# A nanobody against addiction module toxin RelE

Target, addiction module toxin RelE: MNTVVELPEFIKRASKLLDDTERERLIMYLATNPLAGVLLRGTGGIRKLRWKRQNAGKSSGVRVIYYYHDSRYPLFLLTLFGKSEKTNISPAERSILAKLTKILLEEYQQRQ

Starting nanobody, numbered sequentially along the chain: EVQLVESGGGLVQAGGSLRLSCVASGIRSRGYLMAWYRQPPGNERDWVATIYRRRTIYADSVKGRFTVSRDNAKNTLYLQMNSLEPEDTATYYCWDFSDGIWGQGTLVTVSS

The two are predicted to dock like this:
Amino acid sequence: MNTVVELPEFIKRASKLLDDTERERLIMYLATNPLAGVLLRGTGGIRKLRWKRQNAGKSSGVRVIYYYHDSRYPLFLLTLFGKSEKTNISPAERSILAKLTKILLEEYQQRQ
Amino acid sequence: EVQLVESGGGLVQAGGSLRLSCVASGIRSRGYLMAWYRQPPGNERDWVATIYRRRTIYADSVKGRFTVSRDNAKNTLYLQMNSLEPEDTATYYCWDFSDGIWGQGTLVTVSS
Repeated sequence: MNTVVELPEFIKRASKLLDDTERERLIMYLATNPLAGVLLRGTGGIRKLRWKRQNAGKSSGVRVIYYYHDSRYPLFLLTLFGKSEKTNISPAERSILAKLTKILLEEYQQRQ
Repeated sequence: EVQLVESGGGLVQAGGSLRLSCVASGIRSRGYLMAWYRQPPGNERDWVATIYRRRTIYADSVKGRFTVSRDNAKNTLYLQMNSLEPEDTATYYCWDFSDGIWGQGTLVTVSS
């Protein structure tokens, strides 16, 4: 089971889109299934997971954007958005998140 | 409404320096993840630098010549550009990941 780290943008959006029970369920799911999300091409390991909320219909699902390198590092929850908000992250968002992943790995290494 | 306003662009001779500013206003997240991009005439936006908290990474083409800093009290992100070259000619944009917004851009023209 992998350590999960929530980044500030994920924390902000999750507080608006998920109740505490759904948030815990999502974290536990990804901690045990780090490869479940679809790999976003050209990002170096960023994945998108479609997550259905237990008490909502199909149209109220969320998209979870996370980074998983391998078992040596935490799984990083980067952001999420509702289905009605947008279908995918923009090229600018992909670019900045890809640069962020390099920073995250370096910071984790320094803490070891 | 969150707004980003870039300034400090202008005409400068090769070898010169400019300092760009990006002032953020409105109700916003703390901007822990921000970036500078540039768009040369007739081309797509290219990544220049990313700042995450106290860490900064740069595109190879600007490393050693450009420096990012910020003043959290003024909600301002800076780009100090030294040893400017004609290929640095572009409209420069700042980007705030948390609010997902671009500034309007500021034009930098480097003459040979």

All structures here are computer models, and every binding outcome is predicted from them rather than measured.

## The CDR1 and CDR3 loops

Q: The starting design, the first incumbent, has no reliable pose, so its contacts are unknown. What does F97Y in CDR3 do?

A: Predicted affinity is essentially unchanged. Adding a hydroxyl to the ring leaves the pose uncertain, and the replacement is not kept.

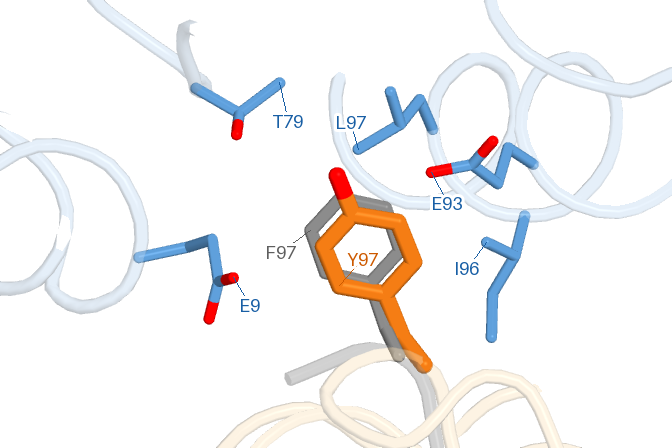
F97Y near target Glu9, Thr79 and Leu97, with the old side chain gray, the new one orange and target residues blue. In every panel, a dashed line is a polar contact in that particular model; only those that persist from model to model count as bonds in the text.

Q: What about S29A, which removes a hydroxyl from CDR1?

A: Predicted affinity decreases. Neither design is placed with confidence, so no contact explains the drop.

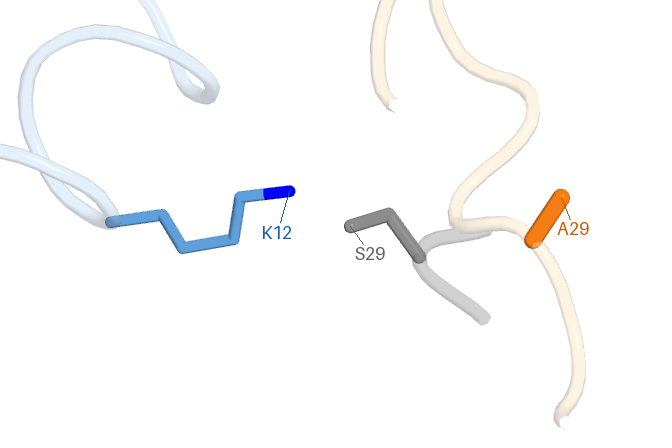
S29A with target Lys12.

Q: Y32G/F97M removes aromatic rings from CDR1 and CDR3, again with no known contacts. What follows?

A: The pair is expected to reduce affinity. The pose remains unresolved, and the two effects cannot be separated.

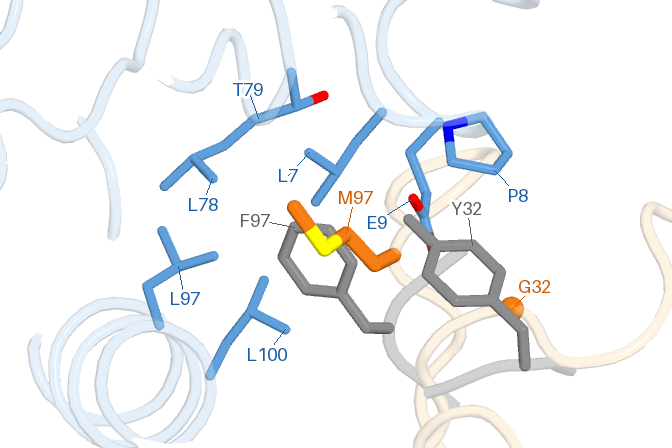
Y32G/F97M with target Pro8, Glu9, Thr79 and Leu97.

Q: Y32D/G100M puts an acid in CDR1 and a long hydrophobic side chain in CDR3, where the old residues have no established partners. How does it fare?

A: Predicted affinity rises, and this design becomes the incumbent. A credible pose appears, with binder Met100 resting against target Lys86 and binder Asp32 near the like charge of target Glu9. Methionine offers packing surface that glycine lacks, a plausible source of the gain, though neither replacement is tested alone.

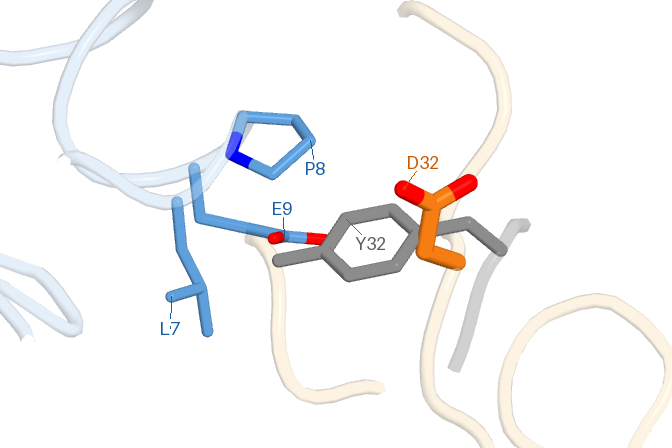
Y32D with target Leu7, Pro8 and Glu9.

## Contacts along the target's helices

Q: Binder Ile57 in CDR2 lies against target Lys99. What does I57R do?

A: Predicted affinity holds about level, so Ile57 stays. Arg57 leans on target Ile103 instead. Binder Ser29 gains packing with target Lys12, and binder Arg55 gains packing with target Glu107 and a hydrogen bond to Gln110. Additional contacts need not add up to a predicted benefit.

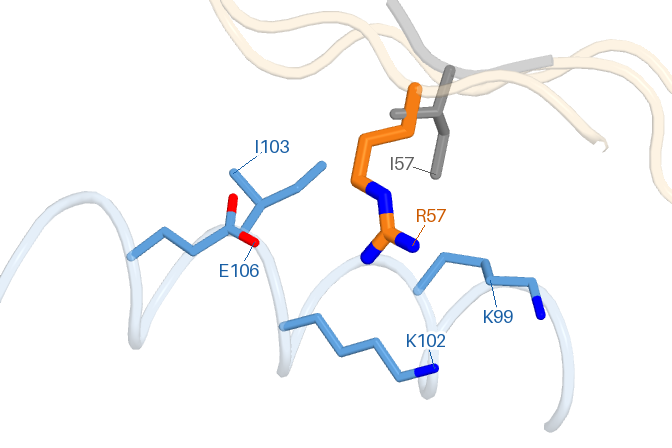
I57R with target Lys99, Lys102, Ile103 and Glu106.

Q: Binder Asp32 sits near target Glu9, while binder Asp99 forms a salt bridge with target Arg13. What happens with D32I/D99Y?

A: Predicted affinity falls, and the pose becomes uncertain. Losing the salt bridge may outweigh any relief from removing an acid beside Glu9, but either replacement could be responsible.

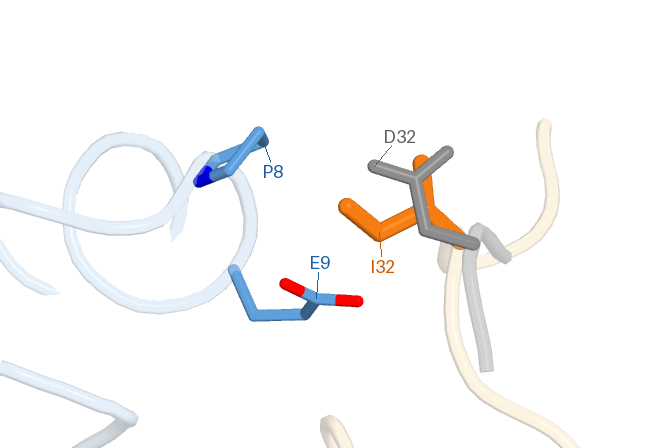
D32I with target Pro8 and Glu9.

Q: Binder Trp95 in CDR3 hydrogen-bonds to target Glu93 and packs against Glu93 and Ile96. How does W95Y compare?

A: Predicted affinity decreases sharply, leaving no dependable pose. Tryptophan combines a broad double ring with an NH donor. Tyrosine is smaller and carries its donor elsewhere, so it probably cannot supply the packing and the hydrogen bond together.

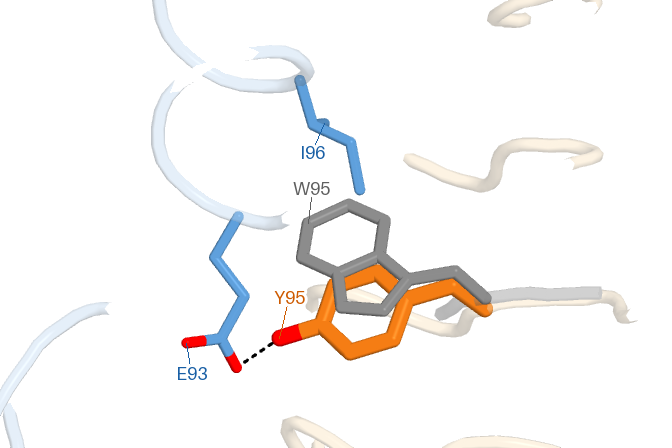
W95Y with target Glu93 and Ile96.

Q: In CDR2, Tyr52 covers target Leu100, Ile103 and Leu104, and Arg53 lies near the like charge of target Arg111. What does Y52S/R53Y do?

A: It is expected to reduce affinity greatly, and the nanobody can no longer be placed reliably. Serine is too small to cover that hydrophobic patch, which makes Y52S the likelier cause, although the pairing prevents a firm assignment.

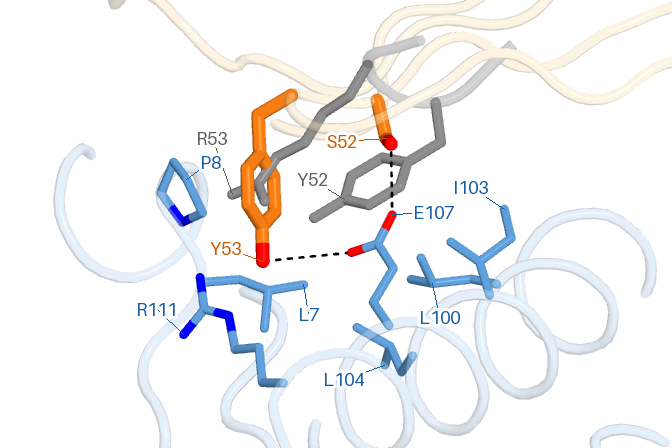
Y52S/R53Y with target Leu100, Ile103, Leu104 and Arg111.

Q: Binder Phe97 touches target Glu9, Leu78, Thr79 and Leu97, and binder Asp99 pairs with target Arg13. What comes of F97L/D99E?

A: Predicted affinity decreases, and the pose is in doubt. Both replacements preserve chemical character but alter size, and it is unclear which one matters.

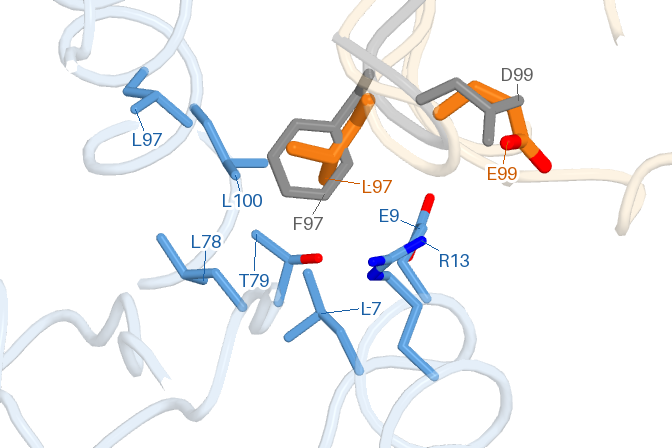
F97L/D99E with target Glu9, Arg13, Leu78, Thr79 and Leu97.

## CDR2 beside target Arg111

Q: Binder Ala35 in CDR1 touches target Ile96, and binder Arg53 is close to target Arg111. What is the effect of A35V/R53K?

A: Predicted affinity falls. Val35 still touches Ile96, while Lys53 has no lasting target contact. The branched valine may crowd a spot suited to alanine, but the contacts do not establish this.

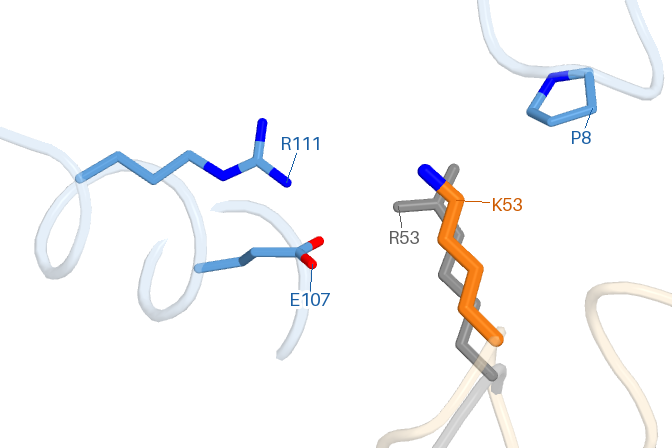
R53K with target Pro8, Glu107 and Arg111.

Q: R53E alone reverses the binder's charge near target Arg111. What results?

A: Predicted affinity stays about the same, and Arg53 is retained. Glu53 finds no stable partner on the target. This suggests that the neighbouring positive charges cost little, and that an opposite charge nearby does not guarantee a salt bridge.

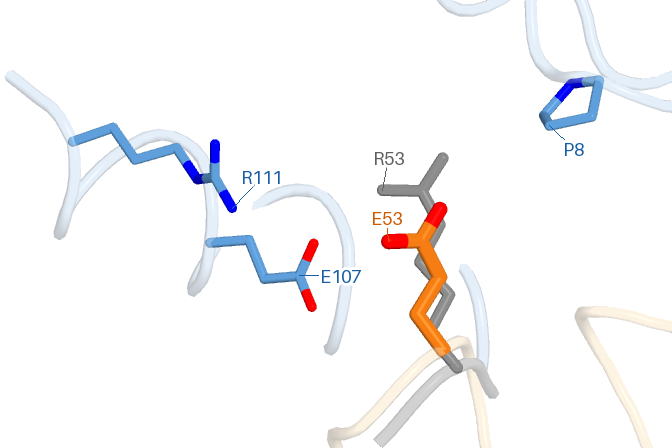
R53E with target Pro8, Glu107 and Arg111.

## Polar and hydrophobic contacts across the loops

Q: Binder Ser29 hydrogen-bonds to target Lys12, and binder Trp95 engages target Glu93 and Ile96. How does S29K/W95L fare?

A: The pair is expected to reduce affinity, and no trustworthy pose emerges. Lysine would bring a positive charge toward Lys12, while leucine lacks tryptophan's breadth and its donor. Either could contribute.

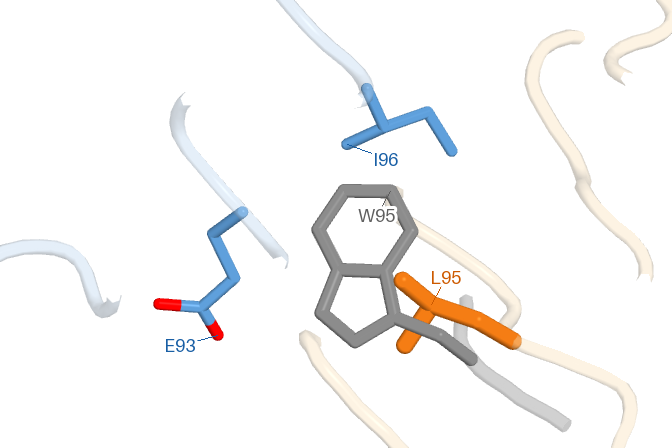
W95L with target Glu93 and Ile96.

Q: Binder Arg55 in CDR2 forms a salt bridge with target Glu106, and binder Met100 rests on target Lys86. What does R55W/M100V do?

A: Predicted affinity falls steeply, and the binding mode becomes unclear. Tryptophan cannot form the salt bridge, and valine has less reach than methionine. Both losses are plausible causes, with unknown shares.

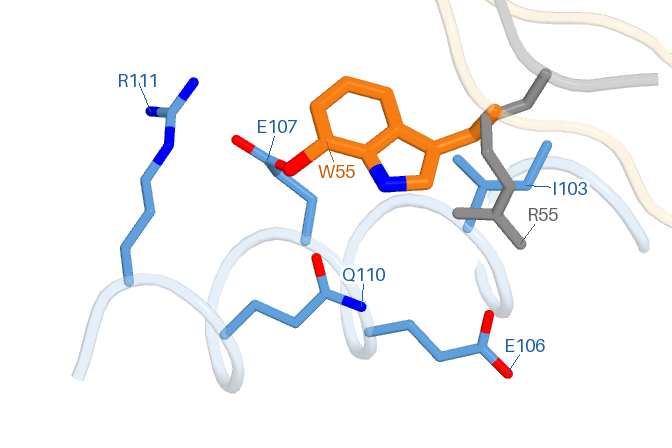
R55W with target Ile103, Glu106 and Glu107.

Q: Binder Arg53 is near target Arg111, and binder Ile57 contacts target Lys99. What about R53H/I57W?

A: Predicted affinity decreases, with no well-defined pose. Each position has tolerated a flexible, charged replacement, so rigid rings may be harder to accommodate, though neither ring is tested alone.

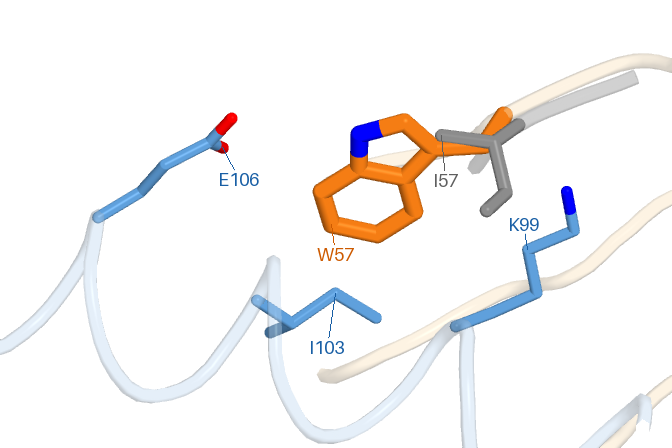
I57W with target Lys99, Ile103 and Glu106.

## Around the target's N-terminal helix

Q: Binder Asp99 forms a salt bridge with target Arg13. What does D99F do by itself?

A: It is expected to reduce affinity, and the model no longer settles on a pose. Phenylalanine cannot pair with arginine's charge as a carboxylate does, so the lost salt bridge is a likely reason.

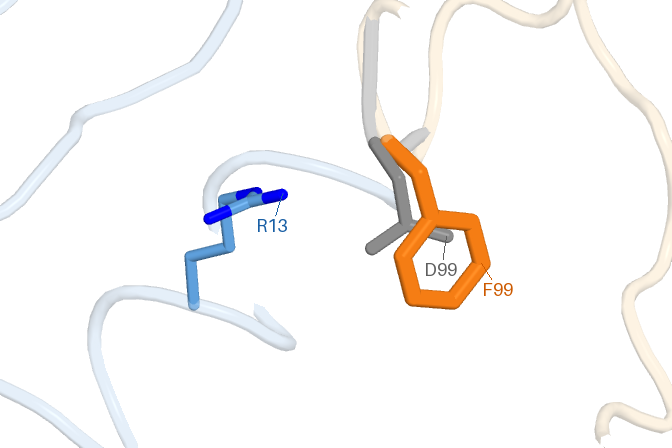
D99F with target Arg13.

Q: Binder Ser29 hydrogen-bonds to target Lys12. How does S29D compare?

A: Predicted affinity increases, and Asp29 joins Asp32 and Met100 in the new incumbent. The hydrogen bond gives way to a salt bridge with Lys12. Charge complementarity probably helps, consistent with the poorer predictions for the designs carrying alanine or lysine here.

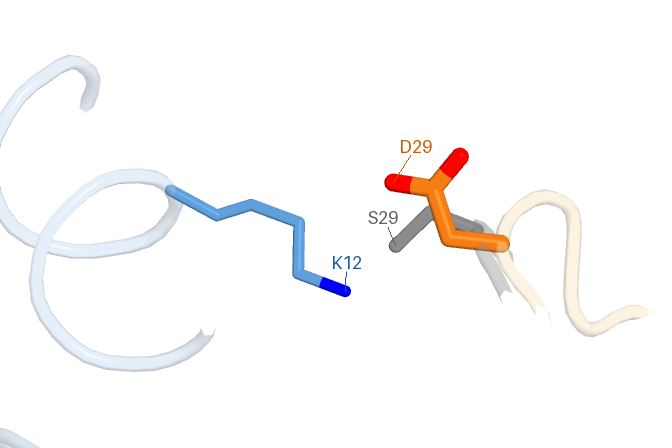
S29D with target Lys12.

Q: Binder Leu33 in CDR1 touches target Leu100, and binder Phe97 touches target Glu9, Leu78, Thr79 and Leu97. What happens with L33Y/F97L?

A: Predicted affinity rises substantially, and both replacements enter the incumbent. Binder Tyr33 packs against target Ile96 and Leu100, hydrogen-bonds to the backbone of both, and uses its own backbone to bond with target Glu9. Binder Leu97 keeps only the contacts with Glu9 and Thr79.

The surroundings shift too. Binder Asp32 now touches target Pro8 and is again near Glu9, and binder Thr50 meets target Ile96. Binder Tyr37 and Ser98 lose hydrogen bonds to target Ser95 and Arg13, respectively, and binder Trp102 leaves Ile96.

Tyrosine's combination of ring and hydroxyl is an attractive explanation, and the smaller leucine may make room for it. Neither replacement is isolated, however, and F97L also appeared in a pair that lowered predicted affinity.

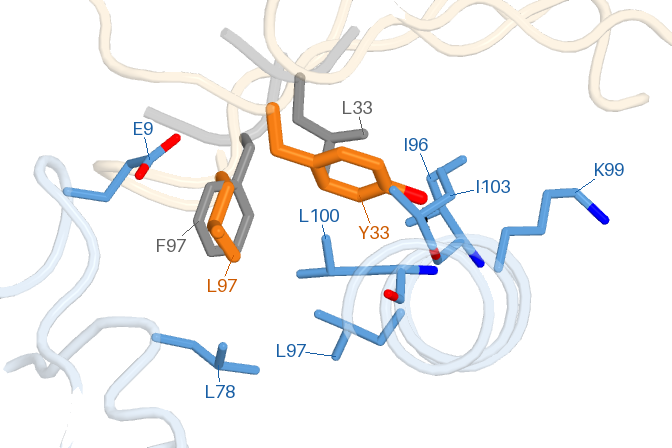
L33Y/F97L with target Glu9, Leu78, Ile96, Leu97 and Leu100.

Q: Binder Gly31 in CDR1 only grazes target Pro8 and Glu9, and binder Asp99 pairs with target Arg13. What does G31S/D99E do?

A: Predicted affinity falls, so the incumbent stands. Glu99 packs against target Arg13 and forms salt bridges with both Arg13 and Lys16. Ser31 merely brushes Glu9, and binder Asp32 loses its contact with Pro8. Serine may disturb a loop shape that glycine allows, or the longer acid may fit less well despite its extra salt bridge.

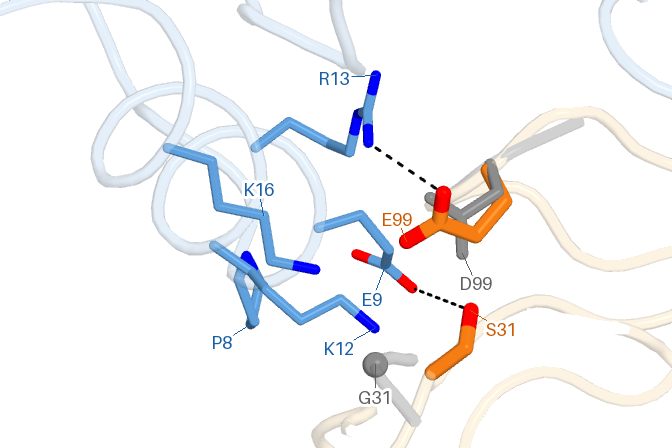
G31S/D99E with target Pro8, Glu9, Arg13 and Lys16.

## The whole interface

The best design overall carries S29D/Y32D/L33Y/F97L/G100M. It has a confidently modelled interface and far higher predicted affinity than the starting nanobody.

Its sequence is: EVQLVESGGGLVQAGGSLRLSCVASGIRDRGDYMAWYRQPPGNERDWVATIYRRRTIYADSVKGRFTVSRDNAKNTLYLQMNSLEPEDTATYYCWDLSDMIWGQGTLVTVSS

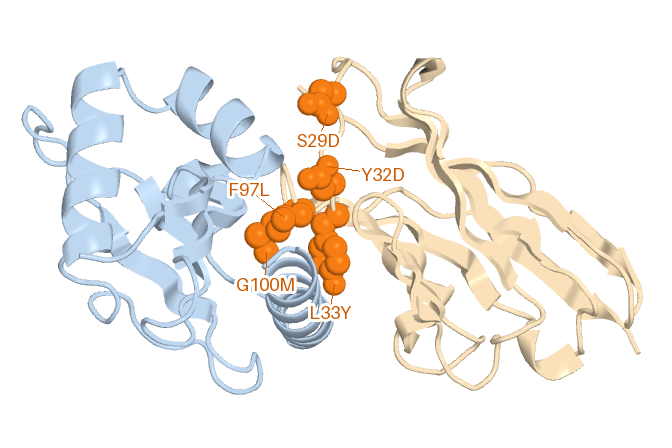
The final complex, with the target pale blue, the binder pale orange and the side chains that differ from the start as orange spheres.

The predictions favor a binder that covers the hydrophobic helical face formed by target Ile96, Leu100, Ile103 and Leu104. Aromatic residues do much of this: tyrosine at binder position 33 packs and bonds to the target backbone, tyrosine at 52 spans the patch, and tryptophan at 95 joins packing on Ile96 to a hydrogen bond with Glu93. Binder Ala35, Thr50 and Ile57 fill in, while framework Tyr37, Trp47 and Trp102 extend the contact to target Ala92, Glu93 and Lys99.

In CDR3, the models favor a long, flexible methionine at 100, reaching target Thr79, Phe81, Lys86, Ile89 and Glu93. Leucine at 97 suits a binder that also has Tyr33, and binder Ser98 adds hydrogen bonds to target Lys12 and Thr79.

Around this packing, complementary charges are favored: aspartate at binder position 99 for target Arg13, and arginine at 55 for target Glu106 and Glu107. Aspartate at 29 also improves the prediction, although its bridge to Lys12 is not among the final model's main contacts. The like charges near binder Asp32 and Arg53 appear tolerable.

The predictions argue most directly against shrinking binder Trp95, exchanging Asp99 for an aromatic residue, or placing alanine at 29. Paired replacements also suggest caution about shrinking Tyr52 or Met100, removing the charge of Arg55, enlarging Gly31, Ala35 or Asp99, and putting a bulky ring at 57.